# Designing a nanobody against a RelE/ParE family toxin

The target was a type II toxin-antitoxin system RelE/ParE family toxin from Anaerolineae.

Target sequence: MAQEVRSVKYRVVYTPQAEKSLEKLADKAPQIAKDILGKIEWLAEKTDEIHHERLRGHRDFSLHCGQYRILYLWDRKGGKIIIELIGKHDEVYHKLRR

Starting nanobody, numbered sequentially along the chain: QVQLQESGGGLVQPGGSLRLSCAASGLTSKYNSFSWYRQAPGKERELVATTGRSPIGIQYADSVKGRFTISRDNAKNTVSLQMNSLKPEDTAVYYCNLNVFEGSRLYDYWGQGTQVTVSS

Co-folded model of the target and the binder:
């Protein structure tokens, strides 16, 4: 039985809210934005190899980058990582309560 | 209804260049992400490049970094892929893809594909 090799690189899609957050960070704190983008690229390359940390009571997964949280959905069949929210811990938790 | 039309494929010698274009018609949402995928005979379809509404999250496959450039014209709802330093390994059907956000839903649209052949 042949075991097929899957594509290892997921497409990253940003929600409008996440894209706006990254744009603001790139203006205000470019190195933080660069670190977050690097972490997201790492996630897209290693998606099938890592343990994904699910937020308790939510369908979202969470990735840390310093004091920032990157919340995402994993669309395994579509080969996508959908970045939903990017923000500091308190900002992200506040938006999730909605 | 959103429809995608690719153009610009063709036959080129190794080291040559091509520019692919994809125009989206019927698009009403500003919140969308274009991608180029490619599929060579006997291989799985692979991501080549993607861009959102702004360039901040542009993503390239490792095999094309430095050689290909994705860009978009938001006023015309058109994405382009500039392909330089082409190699025989780049021979494939190239597909335009568009993800559109409407509210919390993500919709997925595909073009018909355009052939790129790199050969002596």
């Amino acid at each position: 039985m042949a075991q097929e090799v899957r594509s290892v690189k997921y497409r990253v899609v940003y929600t409008p809210q996440a894209e706006k957050s990254l744009e603001k960070l790139a203006d205000k704190a470019p190195q933080i934005a660069k670190d977050i983008l690097g972490k997201i690229e790492w996630l897209a390359e290693k998606t099938d190899e890592i343990h994904h940390e699910r937020l308790r009571g939510h369908r979202d997964f969470s990735l840390h980058c310093g004091q920032y949280r990157i919340l995402y959905l994993w669309d395994r069949k579509g080969g996508k990582i959908i970045i939903e929210l990017i923000g500091k811990h308190d900002e992200v938790y506040h938006k999730l309560r909605r | 209804q959103v429809q995608l039309q690719e153009s610009g494929g063709g036959l080129v010698q190794p080291g040559g260049s091509l520019r692919l274009s994809c125009a989206a018609s019927g698009l009403t949402s500003k919140y969308n992400s274009f991608s180029w995928y490619r599929q060579a005979p006997g291989k799985e379809r692979e991501l080549v490049a993607t861009t959102g509404r702004s360039p901040i999250g542009i993503q390239y496959a490792d095999s094309v970094k430095g050689r290909f450039t994705i860009s978009r014209d938001n006023a015309k709802n058109t994405v382009s892929l500039q392909m330089n330093s082409l190699k025989p390994e780049d021979t494939a059907v190239y597909y335009c893809n568009l993800n559109v956000f409407e509210g919390s839903r993500l919709y997925d649209y595909w073009g018909q594909g355009t052939q790129v052949t790199v050969s002596s």

All structures and effects on binding described here were computed, and none was measured in an experiment.

## CDR3 and its neighbours at the target's strands

The first variant carried D108T in CDR3, replacing an aspartate that formed a salt bridge with the target's K80. It was predicted to impair binding severely relative to the starting design, which remained the incumbent, or best design so far. The variant could not be placed on the target with confidence, so its contacts were unknown. Threonine has no charge, and the result suggested that this basic part of the target needed an acidic partner.

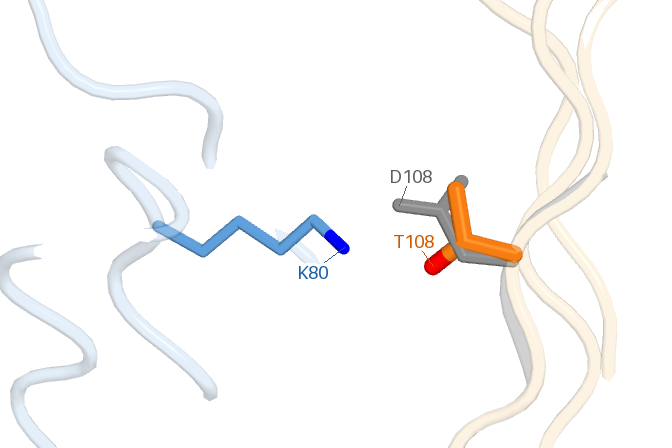
D108T near the target's K80, with the variant laid onto the earlier design's pose, the old side chain in gray, the new one in orange and the target in blue. Each close-up shows one of several predicted models, with close polar atoms joined by dashes; some don't hold up in repeat predictions, and the text doesn't count them.

The next variant combined G52T in CDR2 with F101W in CDR3. G52 had only grazed the target's E19, while F101 lay across target residues V13, Y14, T15 and P16. The pair was predicted to improve binding, and both substitutions entered the incumbent. T52 rested against the target's Y14 and E19. W101 kept the phenylalanine's contacts, reached the target's I82 and made a hydrogen bond to the Y14 backbone, as an indole NH can and a phenyl ring cannot. The added contacts plausibly outweighed the loss of links from binder T50 to target R11 and from binder R53 to target E19, although neither substitution could be credited alone.

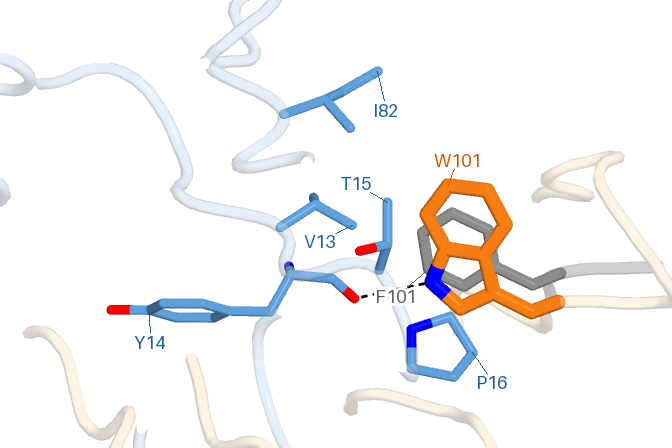
F101W beside the target's V13, Y14, T15, P16 and I82.

N99E altered a CDR3 asparagine that leaned on the target's R11 and hydrogen-bonded to its K80. The prediction was that binding would be impaired, and the incumbent stood. The glutamate did form salt bridges with both basic residues. However, binder S33 lost a hydrogen bond to R11, and binder I56 and L106 lost contact with the target's E23 and V13, respectively. The longer side chain may have fitted only by disturbing the surrounding packing.

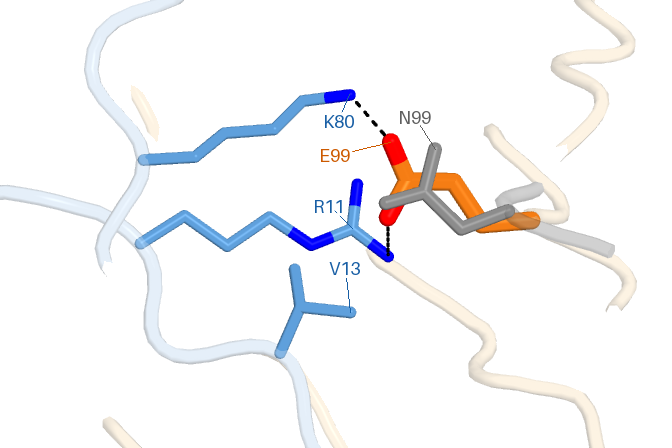
N99E among the target's R11, V13 and K80.

T52P and N99P then replaced the threonine touching the target's Y14 and E19 and the asparagine between its R11 and K80. Together they were predicted to impair binding greatly, and both were discarded. P52 retained only Y14, while P99 touched R11 and V13 without bonding to K80. Binder S33 lost its hydrogen bonds to R11, and new contacts elsewhere, including a salt bridge from binder D108 to R11, did not compensate. Proline restricts the backbone and lacks an amide hydrogen, so either substitution could have distorted its loop.

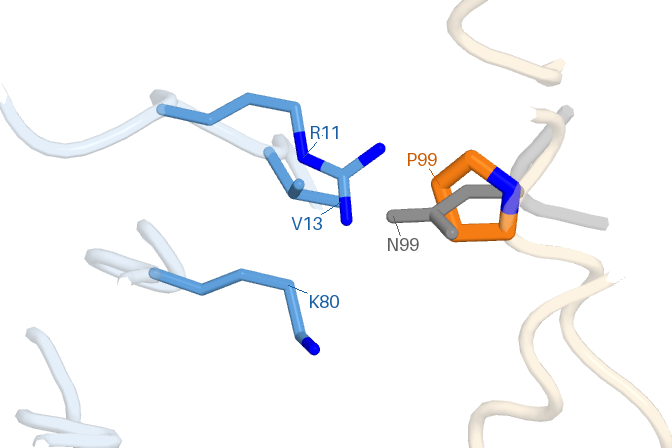
N99P with the target's R11, V13 and K80.

## CDR1, CDR2 and the target's helical edge

S33E was paired with I56M. In CDR1, S33 hydrogen-bonded to the target's R11 through both backbone and side chain; in CDR2, I56 sat against the target's helix at L22 and E23. This variant was predicted to impair binding and was set aside. E33 kept only the backbone bond and formed no salt bridge, a reminder that opposite charges also need suitable geometry. M56 exchanged E23 for the target's L37, and binder T52 came away from Y14 and E19. Either the missing hydrogen bond or the shifted CDR2 could have been responsible.

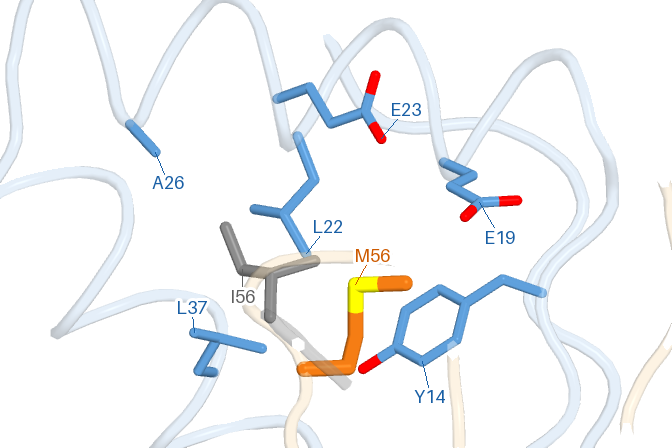
I56M near the target's L22, E23 and L37, with Y14, E19 and A26 also drawn.

Another variant joined S33F, at the same R11-bonded serine, with T50V, at a CDR2 threonine that just brushed the target's R11 and V12. A large impairment of binding was predicted, so the incumbent was kept. No reliable arrangement of the complex emerged. Both substitutions removed a hydroxyl near the arginine, and phenylalanine added considerable bulk, so crowding or lost polarity was a reasonable but unconfirmed explanation.

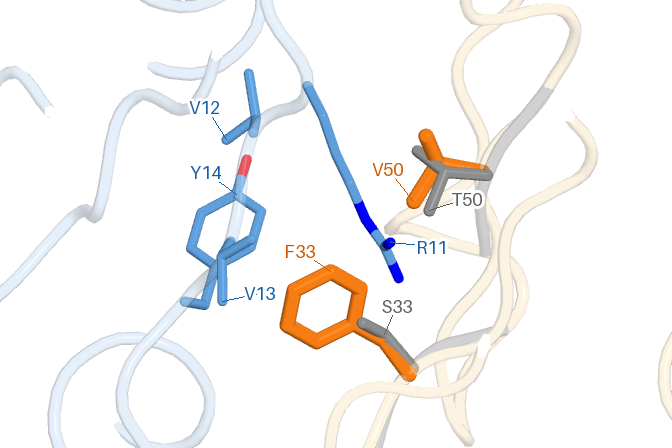
S33F and T50V near the target's R11, V12, V13 and Y14, with the variant laid onto the earlier design's pose.

T52I changed only the threonine lying against the target's Y14 and E19. Binding was predicted to be essentially unchanged, and T52 stayed. Isoleucine touched the same residues. Because both side chains branch at the beta carbon, this position appeared to depend more on shape than on the hydroxyl.

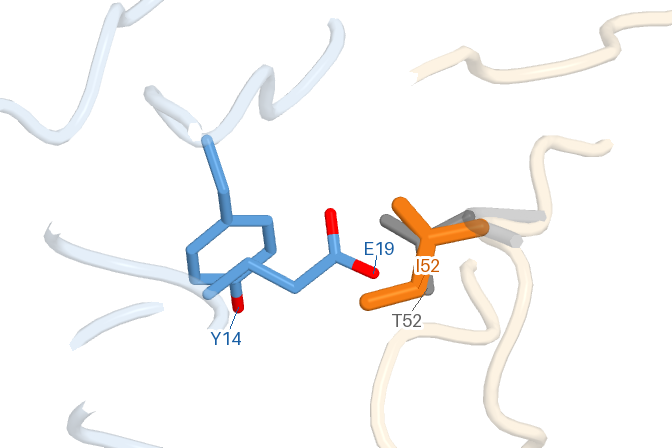
T52I beside the target's Y14 and E19.

Y31L and F34L replaced two CDR1 aromatics. Y31 rested on the target's P16, whereas F34 had only marginal contact with its R11. The substitutions were predicted to impair binding sharply and were not retained. L31 found no consistent partner, and L34 remained at the fringe of R11. Aromatic rings stack well on proline, so losing that contact may have been costly. Shrinking F34, at a position that usually faces the nanobody's core, could also have unsettled the loop.

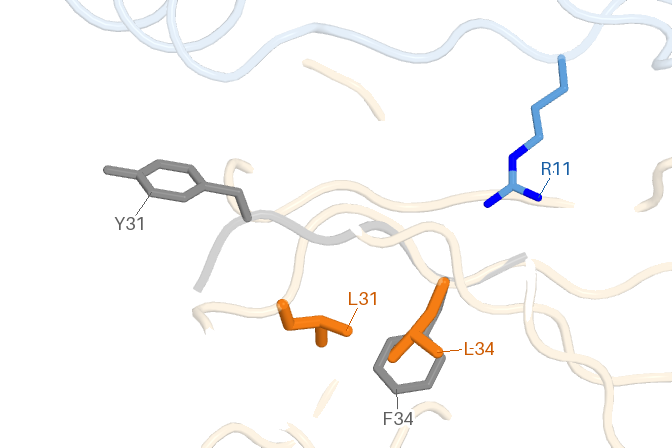
Y31L and F34L with the target's R11, the old binder being laid onto the new pose.

S54V removed a CDR2 serine that touched and hydrogen-bonded to the target's E23 and bonded through its backbone to the target's E19. It was predicted neither to improve nor to impair binding appreciably, leaving the incumbent in place. V54 settled against E19, binder T52 lost that contact, and binder R53 gained a salt bridge with E23. This edge of the interface seemed able to trade one set of interactions for another.

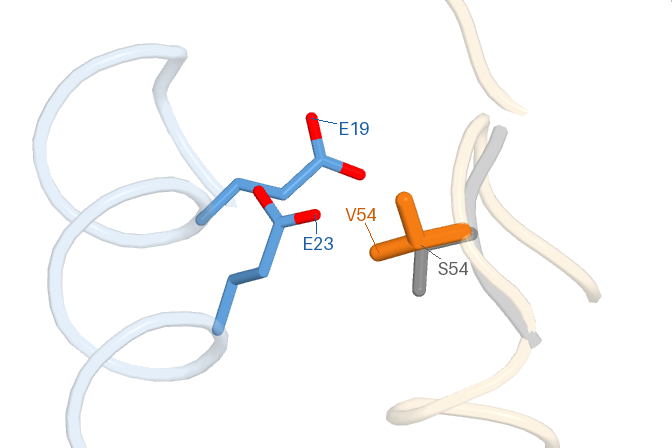
S54V near the target's E19 and E23.

P55G and G57A came next, also in CDR2. P55 had no persistent contact with the target, and G57 scarcely reached its Y14. Binding was predicted to improve, and this variant became the incumbent. G55 still had no regular partner, but A57 lay against Y14, and the binder's framework residue E46 gained contact with the target's V8. The alanine methyl may have filled a small gap, or the glycine may have let the loop relax; the paired test could not distinguish these explanations.

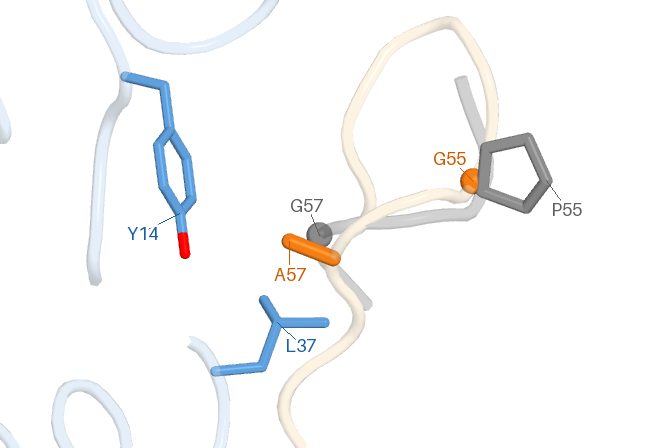
G57A and P55G, shown with the target's Y14 and L37.

## The strand surface around R11 and K80

Q59Y and W101N changed two residues that bonded to the target's main chain. Q59, in CDR2, hydrogen-bonded to the backbone of target Y10 and V12 and touched R11 and V12. W101 covered target V13 through P16 and I82 while bonding to the Y14 backbone. The variant was predicted to impair binding severely and was dropped. Its position on the target was too uncertain to assign contacts. Tyrosine cannot reproduce an amide's hydrogen-bonding pattern, and asparagine offers little of tryptophan's broad surface, so either loss might have mattered.

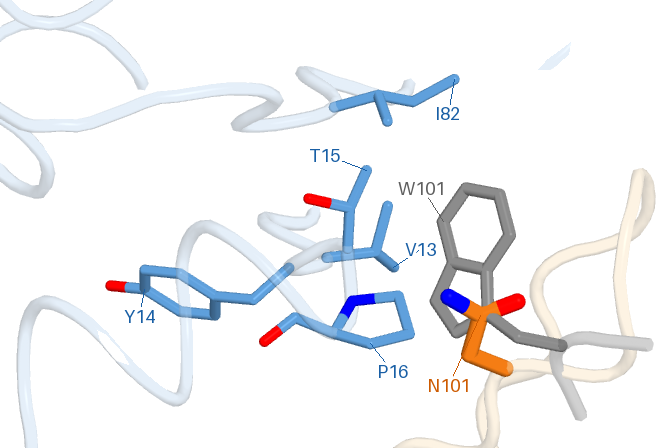
W101N with the target's V13, Y14, T15, P16 and I82.

D108E lengthened the acidic residue paired with the target's K80. Little change in binding was predicted, and the incumbent kept D108. The glutamate preserved the salt bridge, while binder N99 regained a hydrogen bond to K80. Set beside D108T, this suggested that charge mattered more than length at position 108.

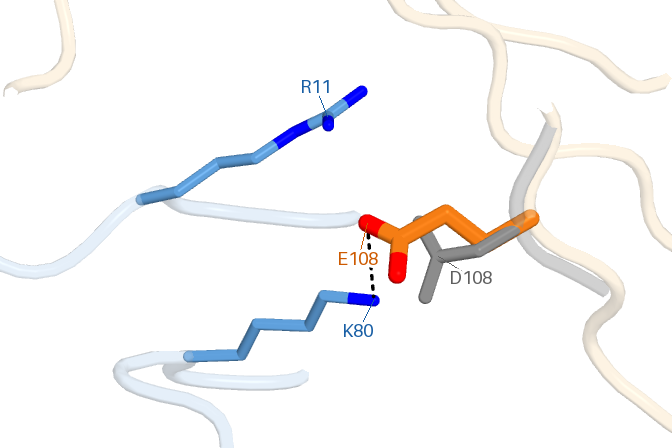
D108E near the target's R11 and K80.

N99D placed a charge on the asparagine, which in this incumbent simply rested against the target's R11. The substitution was predicted to improve binding and was carried forward. D99 formed salt bridges with the target's R11 and K80 and touched its V13. Contacts around R11 were rearranged: binder S33 and S35 lost their hydrogen bonds to it, while framework Y37 gained one, and framework L47 reached the target's K9. Glutamate had made the same salt bridges in an earlier background with a poorer predicted result, so the shorter aspartate probably delivered the charge with a better fit.

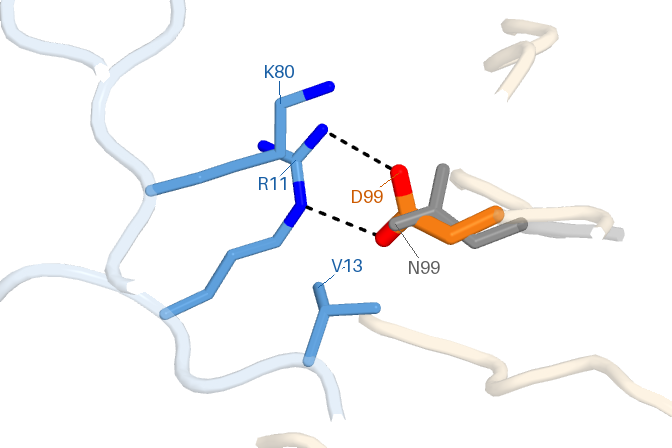
N99D among the target's R11, V13 and K80.

D99N and W101F restored two starting residues, replacing the aspartate that bridged the target's R11 and K80 and the tryptophan that spanned its V13 to P16 and I82. The reversions were predicted to impair binding, so D99 and W101 remained. N99 hydrogen-bonded to R11 but made no salt bridges, and F101 lacked both the I82 contact and the Y14 backbone bond. Binder S33 and S35 recovered their bonds to R11 as Y37 lost its own. The result agreed with the benefit predicted for D99, but did not isolate the tryptophan's share.

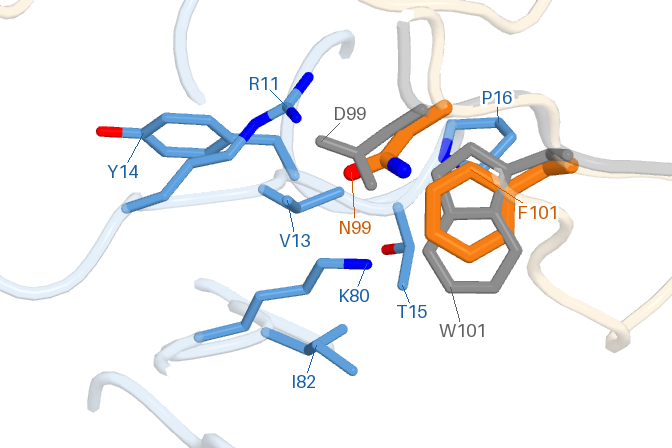
W101F and D99N with the target's R11, V13, Y14, T15, P16, K80 and I82.

S35Y enlarged a CDR1 serine that now lay only just within reach of the target's R11. It was predicted to impair binding greatly and was rejected. The tyrosine pressed against R11, but binder L47 lost the target's K9, and binder Q59 no longer nestled against R11 and V12. Although binder R53 regained a backbone bond to the target's E19, the large ring seemed to wedge neighbouring surfaces apart.

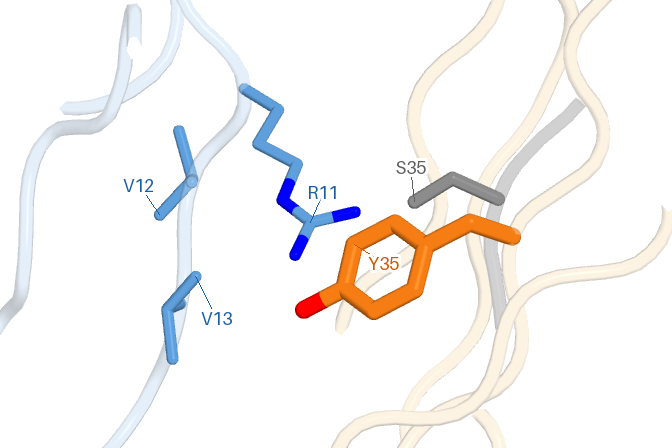
S35Y beside the target's R11, V12 and V13.

D99R and L106Y altered the aspartate paired with the target's R11 and K80 and a CDR3 leucine that contacted its V13, K80 and I82. For this pair the prediction was strongly impaired binding, and the incumbent was unchanged. R99 brought a positive charge close to K80, and Y106 only skimmed that lysine. Binder Y37 and N97 lost interactions with R11, and L47 lost K9. Charge repulsion was a likely cause, though the lost leucine packing could also have contributed.

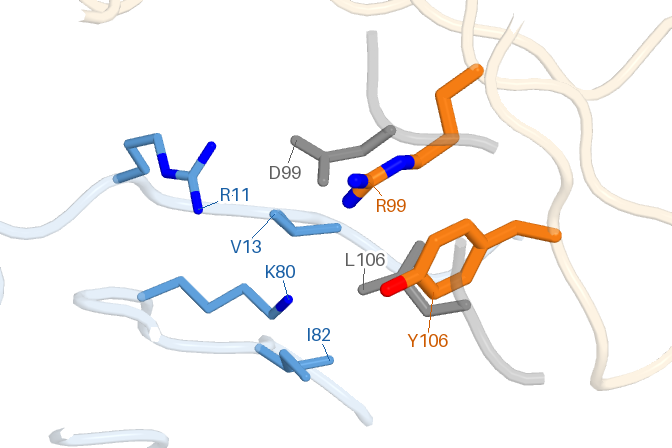
D99R and L106Y with the target's R11, V13, K80 and I82.

## The resulting interface

The best design carried G52T, P55G, G57A, N99D and F101W. Its interface was modelled with confidence, and it was predicted to bind much better than the starting nanobody.

Final sequence: QVQLQESGGGLVQPGGSLRLSCAASGLTSKYNSFSWYRQAPGKERELVATTTRSGIAIQYADSVKGRFTISRDNAKNTVSLQMNSLKPEDTAVYYCNLDVWEGSRLYDYWGQGTQVTVSS

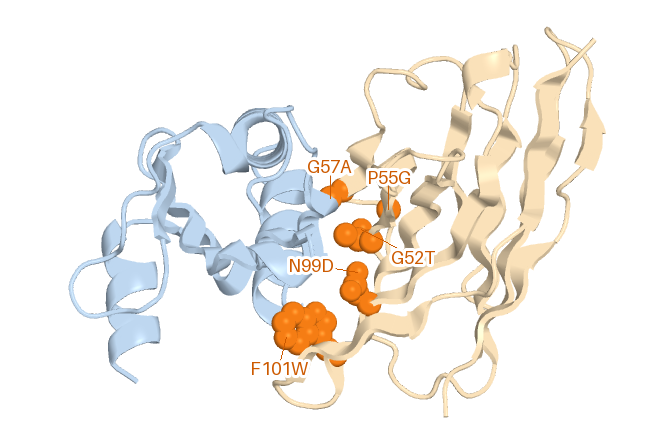
The whole final complex, with the target in pale blue, the binder in pale orange and the side chains that differ from the start as orange spheres.

The predictions favored acidic residues facing the target's R11 and K80: aspartate at binder position 99, and aspartate or glutamate at 108. In the final model, D99 bridged both basic residues and D108 paired with R11, which was also held by binder Y37 and N97. Binder Q59 hydrogen-bonded to the backbone of the same target strand.

Beside this polar centre, the favored designs covered the target's V13 to P16 and I82 with W101, L106 and Y31. They met its Y14 with threonine or isoleucine at 52 and alanine at 57, accompanied by glycine at 55, while I56 lay against the target's helix. Most of these preferences came from paired substitutions and were correspondingly less certain. Position 54 accepted serine or valine.

Single substitutions argued against removing the charge at 108, using glutamate at 99 or adding bulk at 35. Paired substitutions also cautioned against arginine at 99, prolines at 52 and 99, larger residues at 33, and replacing Q59 or the aromatics at 31, 34 and 101. Overall, the predictions favored well-fitted negative charge near R11 and K80, with broad nonpolar cover alongside it.